# A minibinder against a DUF5615 domain-containing protein from Halobacteriales

Target sequence: MRVLTDEHVSPVVANTLQSEGIDAVTLYDTPISGKDDPAVLEFANEHEAMILTNDLDFITQQFVDDADHWGILFYEDQRTSRSDIVRSVHNALSILRPEDTRNEIIHIPDGWL

Starting binder: MVGKMRRLYNWAMKNKKYLRKEQQDHVKFLLSNFMYDLTEKSFKIYLPPMRSMVRIAKRRKAQ

In silico complex, binder last:
């Protein structure tokens, strides 16, 4: 399952996920770096990717509620360690399939460590 | 707290044919860890993923 990390998530997270065999890419390595949230969602959907973000405003916007997506991995506390983010994403993706994450917001890291 | 988690667990296990094995194991894991430390903090940790597992099973049952 593919994961797009947004601009507020350290690129180290995407790199570490890649080293563990997860198809992850940081927004900074995409053509839509610097674009607004609707563009990020559209890009993720086009590439059948989940979005990894800590931006509460992203997940509370109406256009997200009204749109189809492949799933959003969300962590609320920006002080969450990189190792907890990576481990919880890895565990969630080992338990969940793309059909399971469709249009879902998955709150990490708690409950997935 | 305990009642809510127990009811979600019981429903999920009654309907476990709509969950993959690893998902059934995760449901068991979530209840077990919640019951080990019966606090409001533990409830806030384990309730959201338990609700996700139930929602997955409900969606598959409706198909």
């Amino acid at each position: 399952m593919r994961v797009l990390t947004d601009e507020h998530v350290s690129p180290v997270v995407a790199n570490t996920l890649q080293s563990e065999g997860i198809d992850a890419v940081t927004l900074y390595d995409t053509p839509i770096s610097g674009k607004d949230d609707p563009a990020v969602l559209e890009f993720a959907n086009e590439h059948e990717a989940m979005i990894l973000t800590n931006d509460l405003d992203f997940i509370t916007q109406q256009f997200v509620d009204d749109a189809d997506h492949w799933g959003i991995l969300f962590y609320e506390d920006q002080r969450t360690s990189r190792s907890d983010i990576v481990r919880s994403v890895h565990n969630a993706l080992s338990i969940l399939r793309p059909e399971d994450t469709r249009n879902e917001i998955i709150h990490i890291p708690d409950g997935w460590l | 707290m305990v009642g809510k988690m127990r009811r979600l667990y019981n429903w999920a296990m009654k309907n476990k044919k709509y969950l993959r094995k690893e998902q059934q194991d995760h449901v068991k894991f979530l209840l077990s860890n919640f019951m080990y430390d019966l606090t409001e903090k533990s409830f806030k940790i384990y309730l959201p993923p338990m609700r996700s597992m139930v929602r997955i099973a409900k969606r598959r049952k409706a198909q």

The site lay near the target's C-terminus. It combined hydrophobic residues (Ile95, Leu96, Ile106, Trp112), acidic ones (Glu99, Asp100, Glu104, Asp110), the basic Arg97 and the loop backbone at Gly111. The 63-residue binder faced it mainly with helices 2 and 3. All structures and binding outcomes here were computed, not measured.

## Helix 2 and the loop before it

Round 1 introduced F29D, and the binder was predicted to hold the target just as firmly. The binder's Phe29 had only grazed target Gly111 and Leu113, and the aspartate made no lasting contact, so the ring probably contributed little. The starting design remained the current lead.

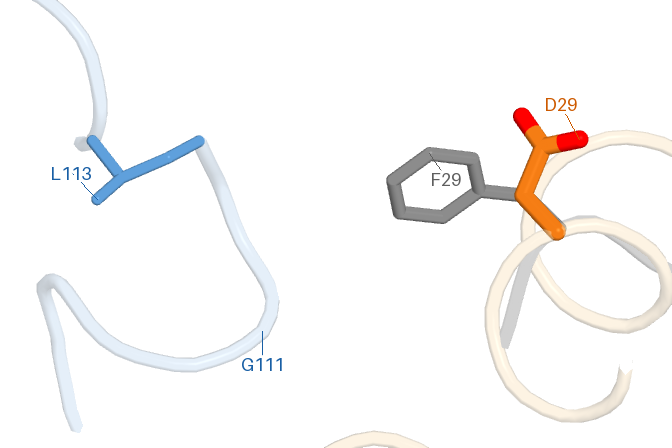
F29D beside target Gly111 and Leu113, with the old side chain in gray, the new one in orange and target residues in blue. Each close-up shows one of several predicted models, with close polar atoms joined by dashes; a bond that most other predictions lack is treated as absent in the text.

According to the prediction, the L30H variant of round 2 bound far worse than the current lead. The binder's Leu30 had rested against target Gly111, and with histidine the binder could not be placed reliably. A polar ring may have been a poor substitute for leucine so close to the target's backbone.

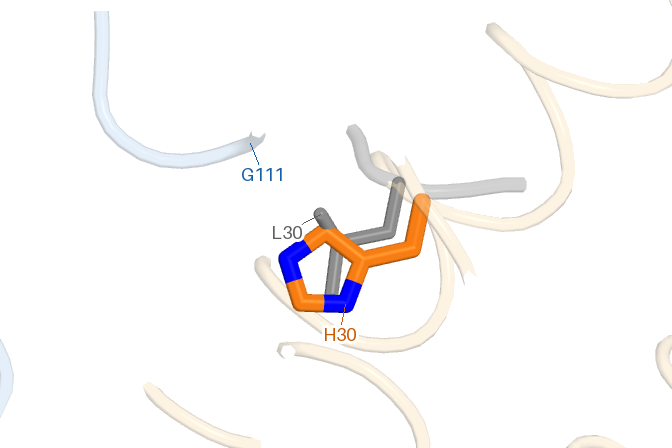
L30H beside target Gly111.

In round 3, R20T was expected to leave the binder better able to bind. The binder's loop residue Arg20 had lain against target Arg97, bringing like charges together, whereas Thr20 only brushed Arg97 and Ile95. Relief of that repulsion was the likely benefit, even though binder Glu22 lost its packing against Ile95. This variant became the current lead.

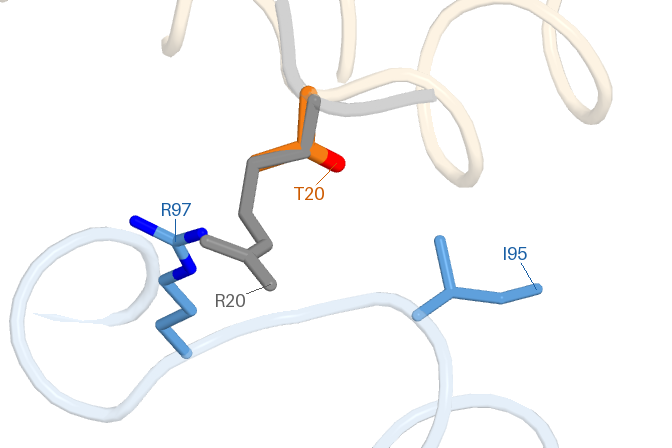
R20T near target Ile95 and Arg97.

## The face formed by helices 2 and 3

Under Q23L/I56Y, in round 4, the modelled interaction was strongly disfavoured. The binder's Gln23 had packed against target Ile95 and hydrogen-bonded to its backbone and to Asp100, while binder Ile56 had leaned on Asp100. No dependable binding arrangement emerged. Leucine's side chain could not form those bonds and tyrosine may have been too bulky, but neither mutation was tested alone.

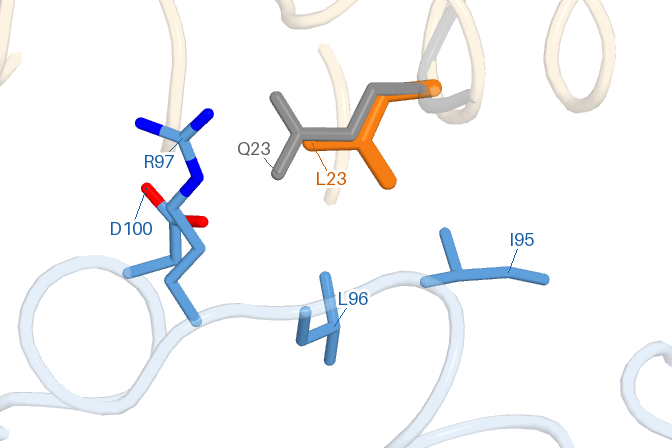
Q23L overlaid on the earlier design's pose, with target Ile95, Leu96, Arg97 and Asp100.

With H26Y/I56N, in round 5, the binder was predicted to hold the target far less firmly. Its His26 had sat against target Ile95 and Trp112 and hydrogen-bonded to the Gly111 backbone. The variant's position on the target was uncertain. The larger ring at 26, the loss of isoleucine against target Asp100, or both could have been responsible.

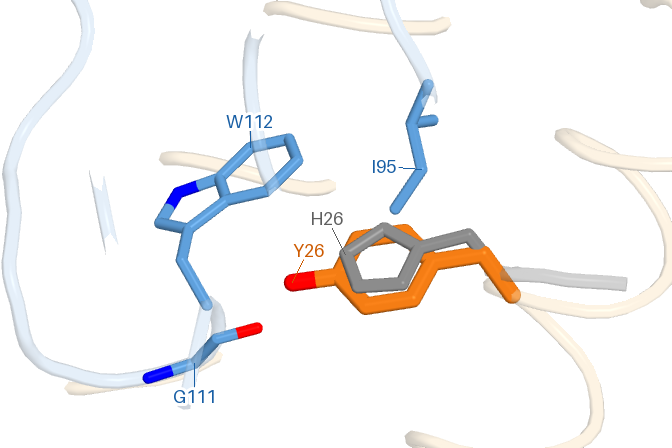
H26Y overlaid on the earlier design's pose, with target Ile95, Gly111 and Trp112.

The R55K variant of round 6 was computed to bind no differently from the current lead and was not kept. Like arginine, lysine at this helix 3 position packed against target Glu104 and formed a salt bridge with it. Either positive side chain seemed to serve, although binder Arg59 lost its packing against Glu104.

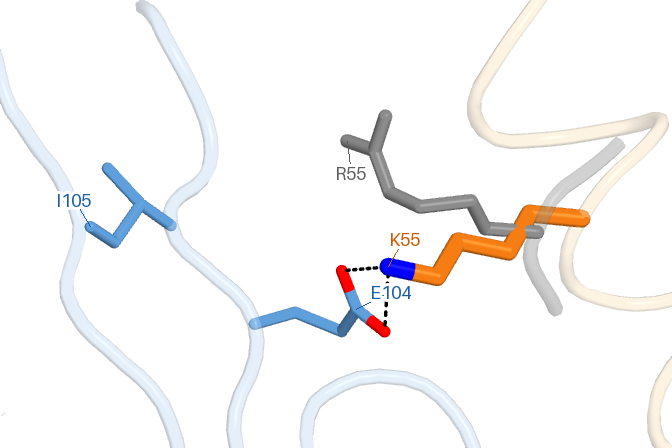
R55K beside target Glu104 and Ile105.

In round 7, L30H/P49F was expected to leave the binder far less able to bind. The binder's Pro49 had fitted against target Gly111 and Trp112, and the variant yielded no trustworthy complex. Because L30H had already been very damaging alone, this round said little about phenylalanine at 49.

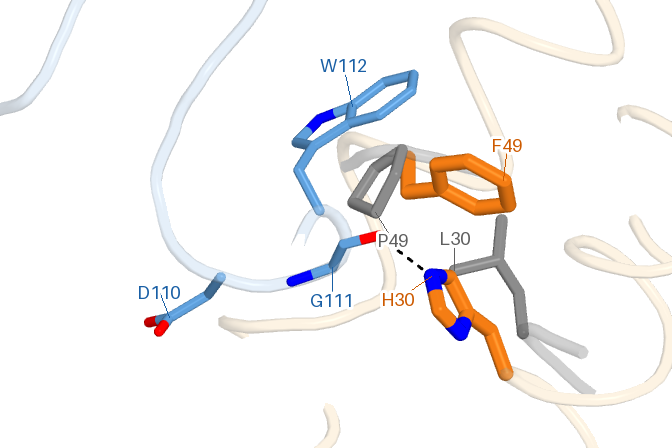
L30H/P49F with target Asp110, Gly111 and Trp112.

Under H26Y/R59L, in round 8, the predicted interaction was heavily disfavoured. The binder's Tyr26 kept histidine's contacts, but Leu59 only skimmed target Glu104, giving up arginine's salt bridge and packing there and its hydrogen bond to the Asp100 backbone. At target Gly111, binder Leu30 lost its packing and Ile45 gained a backbone hydrogen bond. Losing arginine was a plausible cause, though the mutations were not separated.

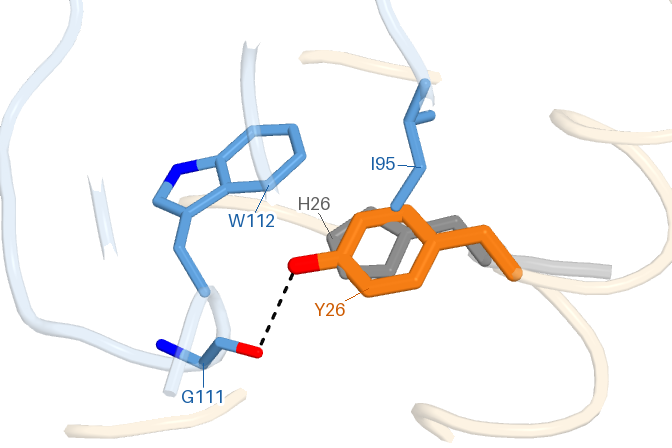
H26Y with target Ile95, Gly111 and Trp112.

## The ends of helix 2

With E22K/Y36R, in round 9, the modelled binder held the target more firmly, and both mutations were carried forward. Binder Lys22 lightly touched target Ser94 and Ile95, much as glutamate had touched Ile95, and position 36 had no stable contact before or after. The contacts did not explain the gain. Added positive charge may have suited the acidic site, but neither mutation could be credited alone.

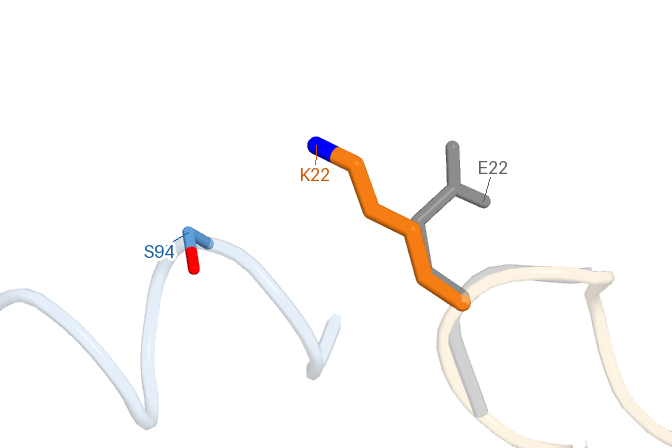
E22K near target Ser94.

## Around target Trp112 and its loop

According to the prediction, the S52L variant of round 10 bound far better than the current lead, which it replaced. On binder helix 3, Ser52 had scarcely reached target Glu104, Ile105 and Ile106. Leucine packed against Leu96, Glu104, Ile106 and Trp112, probably filling a largely hydrophobic space that serine had left open. Binder Leu30 meanwhile eased away from target Gly111.

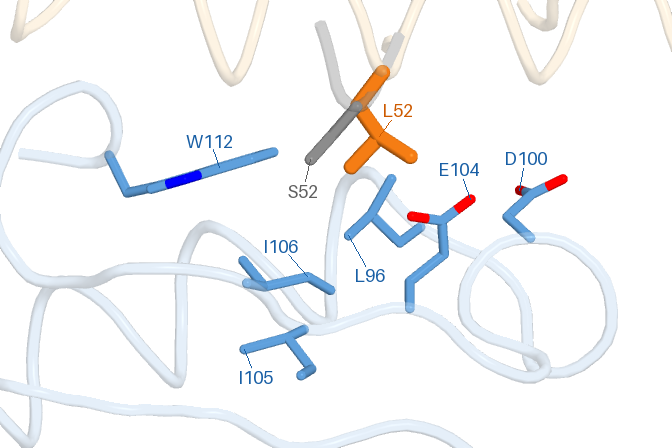
S52L among target Leu96, Asp100, Glu104, Ile105, Ile106 and Trp112.

In round 11, H26F was expected to leave the binder about as able to bind, so histidine stayed. The binder's Phe26 still lay against target Ile95 and Trp112 but lacked the hydrogen bond to Gly111, which instead bonded to the backbone of binder Ile45. Ring packing therefore seemed more important at 26 than the hydrogen bond.

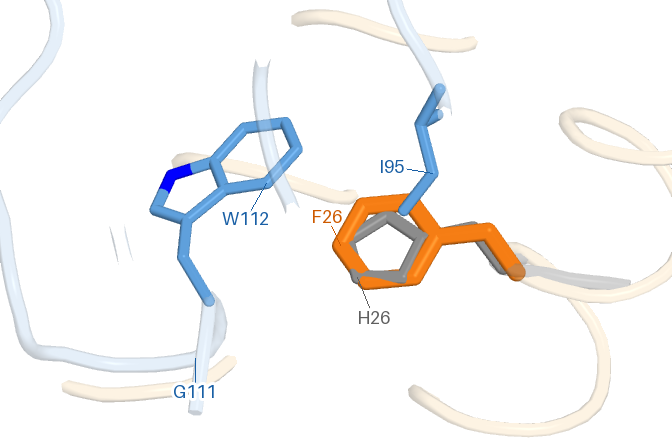
H26F with target Ile95, Gly111 and Trp112.

Under I45T, in round 12, the computed interaction was essentially unaffected. Threonine on binder helix 3 rested against target Asp110 as isoleucine had, suggesting that this contact did not need a large hydrophobic side chain.

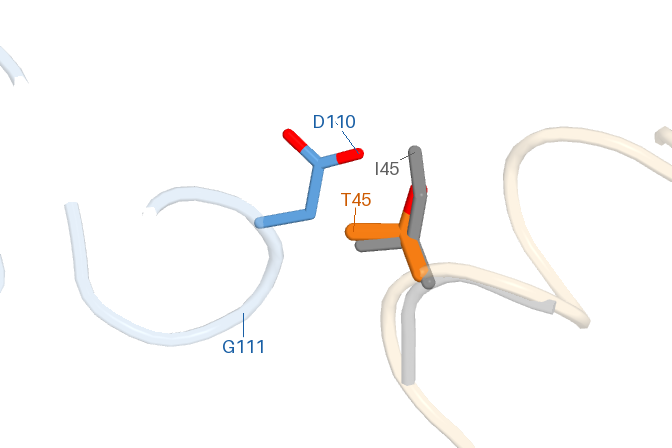
I45T beside target Asp110 and Gly111.

With I45V, in round 13, the binder was predicted to hold the target just as firmly. Valine, one carbon smaller, also preserved the contact with target Asp110. All three residues seen at binder position 45 were beta-branched, so tolerance of other shapes remained unknown. The current lead kept Ile45.

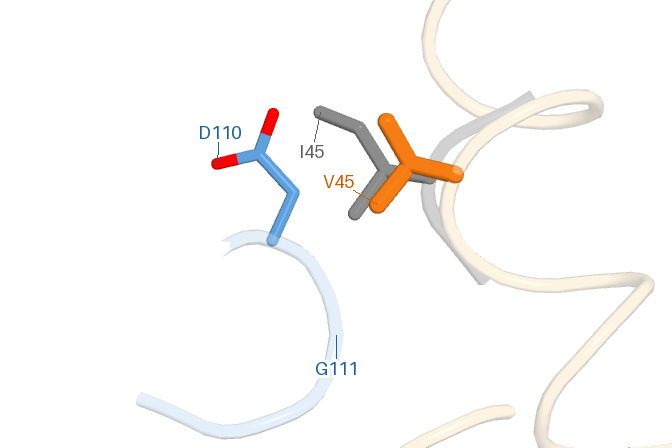
I45V beside target Asp110 and Gly111.

The F29G variant of round 14 was modelled as binding no differently from the current lead and was set aside. The ring's faint contact with target Gly111 and Leu113 disappeared. At Gly111, binder Pro49 gained packing while His26 lost its hydrogen bond. As in round 1, the phenylalanine appeared dispensable.

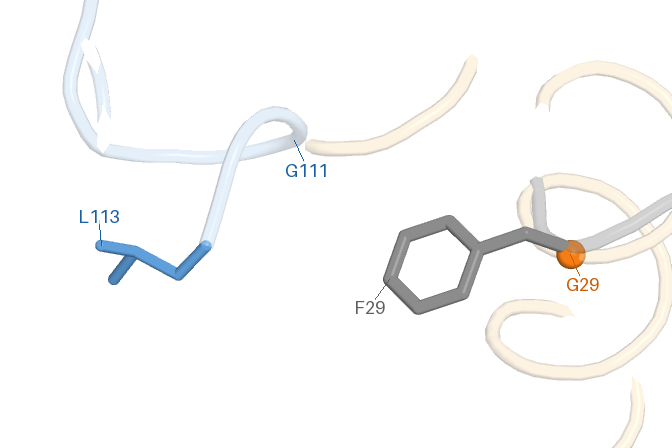
F29G beside target Gly111 and Leu113.

## From target Ser94 to the Ile106 strand

In round 15, L52R was expected to leave the binder less able to bind. The binder's Arg52 still packed against target Leu96 and Ile106, and added a salt bridge to Glu104 and a hydrogen bond to the Ile105 backbone, but lost Trp112. Binder Pro49 gained packing against target Gly111. Fitting a long, charged side chain among hydrophobic residues probably cost more than the new contacts returned.

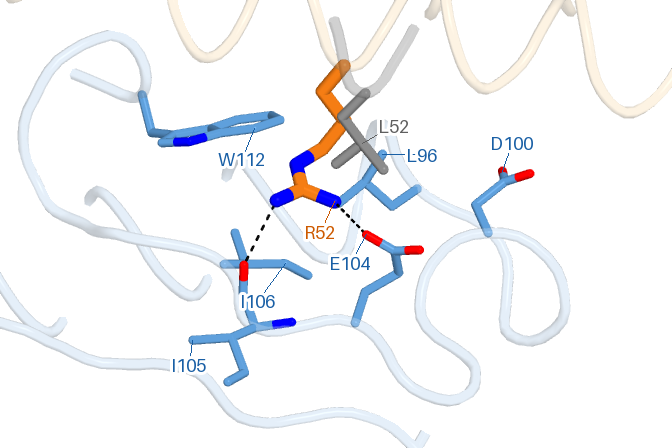
L52R among target Leu96, Asp100, Glu104, Ile105, Ile106 and Trp112.

Under K22H, in round 16, the predicted interaction was about the same, and lysine was retained. Both side chains only brushed target Ser94 and Ile95, while binder Met53 gained packing against Ile95. Since histidine is mostly uncharged, a full positive charge at 22 seemed unnecessary.

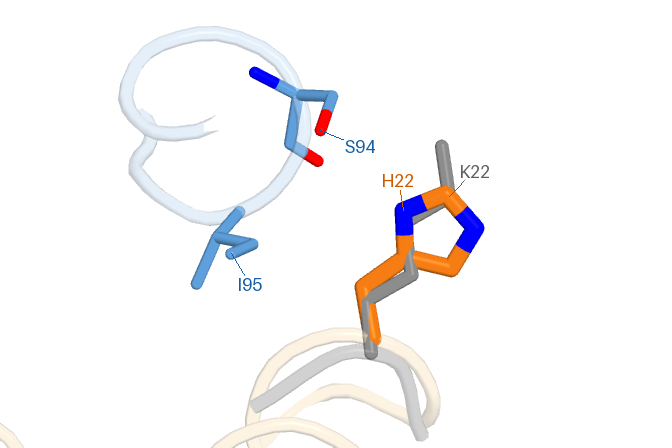
K22H near target Ser94 and Ile95.

With L30Q/M53W, in round 17, the modelled binder held the target far less firmly. Its Gln30 stayed marginal at target Gly111, while Trp53 pressed against Ile95, Leu96 and Trp112, where methionine had made little contact. Binder Lys22 gained a hydrogen bond to the target's Ser94 backbone, but His26 lost its bond to Gly111, and Leu52 lost Leu96 and Ile106. Tryptophan may have crowded out Leu52, though a polar residue at 30 could also have hurt.

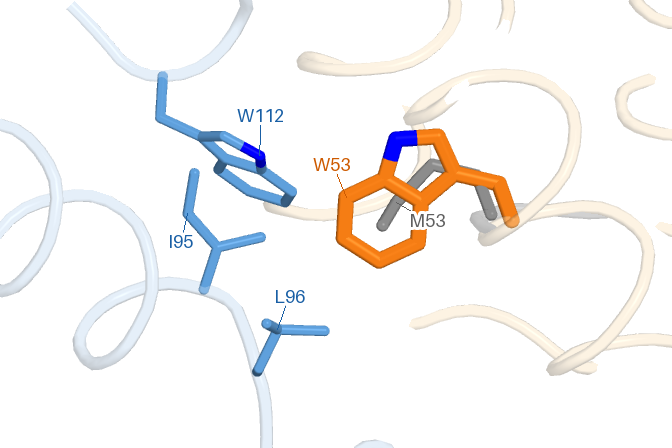
M53W with target Ile95, Leu96 and Trp112.

According to the prediction, the L52N variant of round 18 bound about as well as the current lead, which kept leucine. The binder's Asn52 gave up target Leu96 and Trp112 but packed against Ile106 and hydrogen-bonded to Glu104 and the Ile105 backbone. Binder Leu30, Pro48 and Met53 gained packing against target Gly111, His107 and Leu96, respectively. These gains apparently made up for the lost packing without bringing a charge into the space.

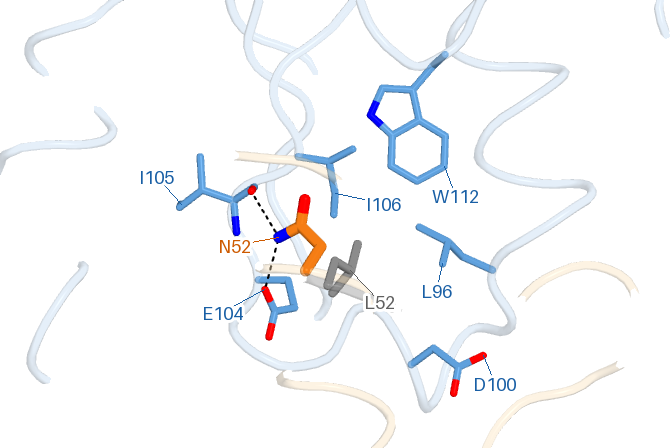
L52N among target Leu96, Asp100, Glu104, Ile105, Ile106 and Trp112.

## The whole interface

The best design overall came from round 10 and carried R20T/E22K/Y36R/S52L. It was predicted to bind far better than the start, with a confidently modelled interface.

Final binder: MVGKMRRLYNWAMKNKKYLTKKQQDHVKFLLSNFMRDLTEKSFKIYLPPMRLMVRIAKRRKAQ

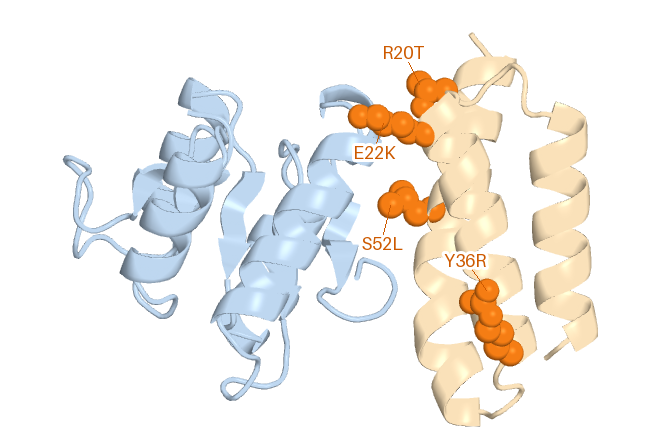
The final complex, with the target in pale blue, the binder in pale orange and side chains that differ from the start as orange spheres.

The predictions favoured a medium-sized, uncharged side chain at binder position 52, reaching target Ile106. Leucine served through packing and asparagine did about as well with hydrogen bonds, while serine and arginine fell short. At binder position 26, they favoured a histidine or phenylalanine ring against target Ile95 and Trp112.

Around these, the best design paired binder Arg55 and Arg59 with target Glu104, and binder Arg60 with target Glu99 despite nearby Arg97. Lysine also served at 55. Binder Gln23 hydrogen-bonded to target Ile95 and Asp100, while binder Tyr46, Pro49 and Ile56 packed against Gly111, Trp112 and Asp100, respectively. Positions 23, 49, 56 and 59 were changed only in pairs, and 46 and 60 never, so their individual needs remained uncertain.

The predictions also favoured keeping Leu30 and the Lys22/Arg36 pair, and tolerated the substitutions tried at 29 and 45, as well as histidine at 22. They argued against arginine at 20 beside target Arg97, histidine at 30 and, less certainly, a bulky residue at 53 or the loss of arginine at 59.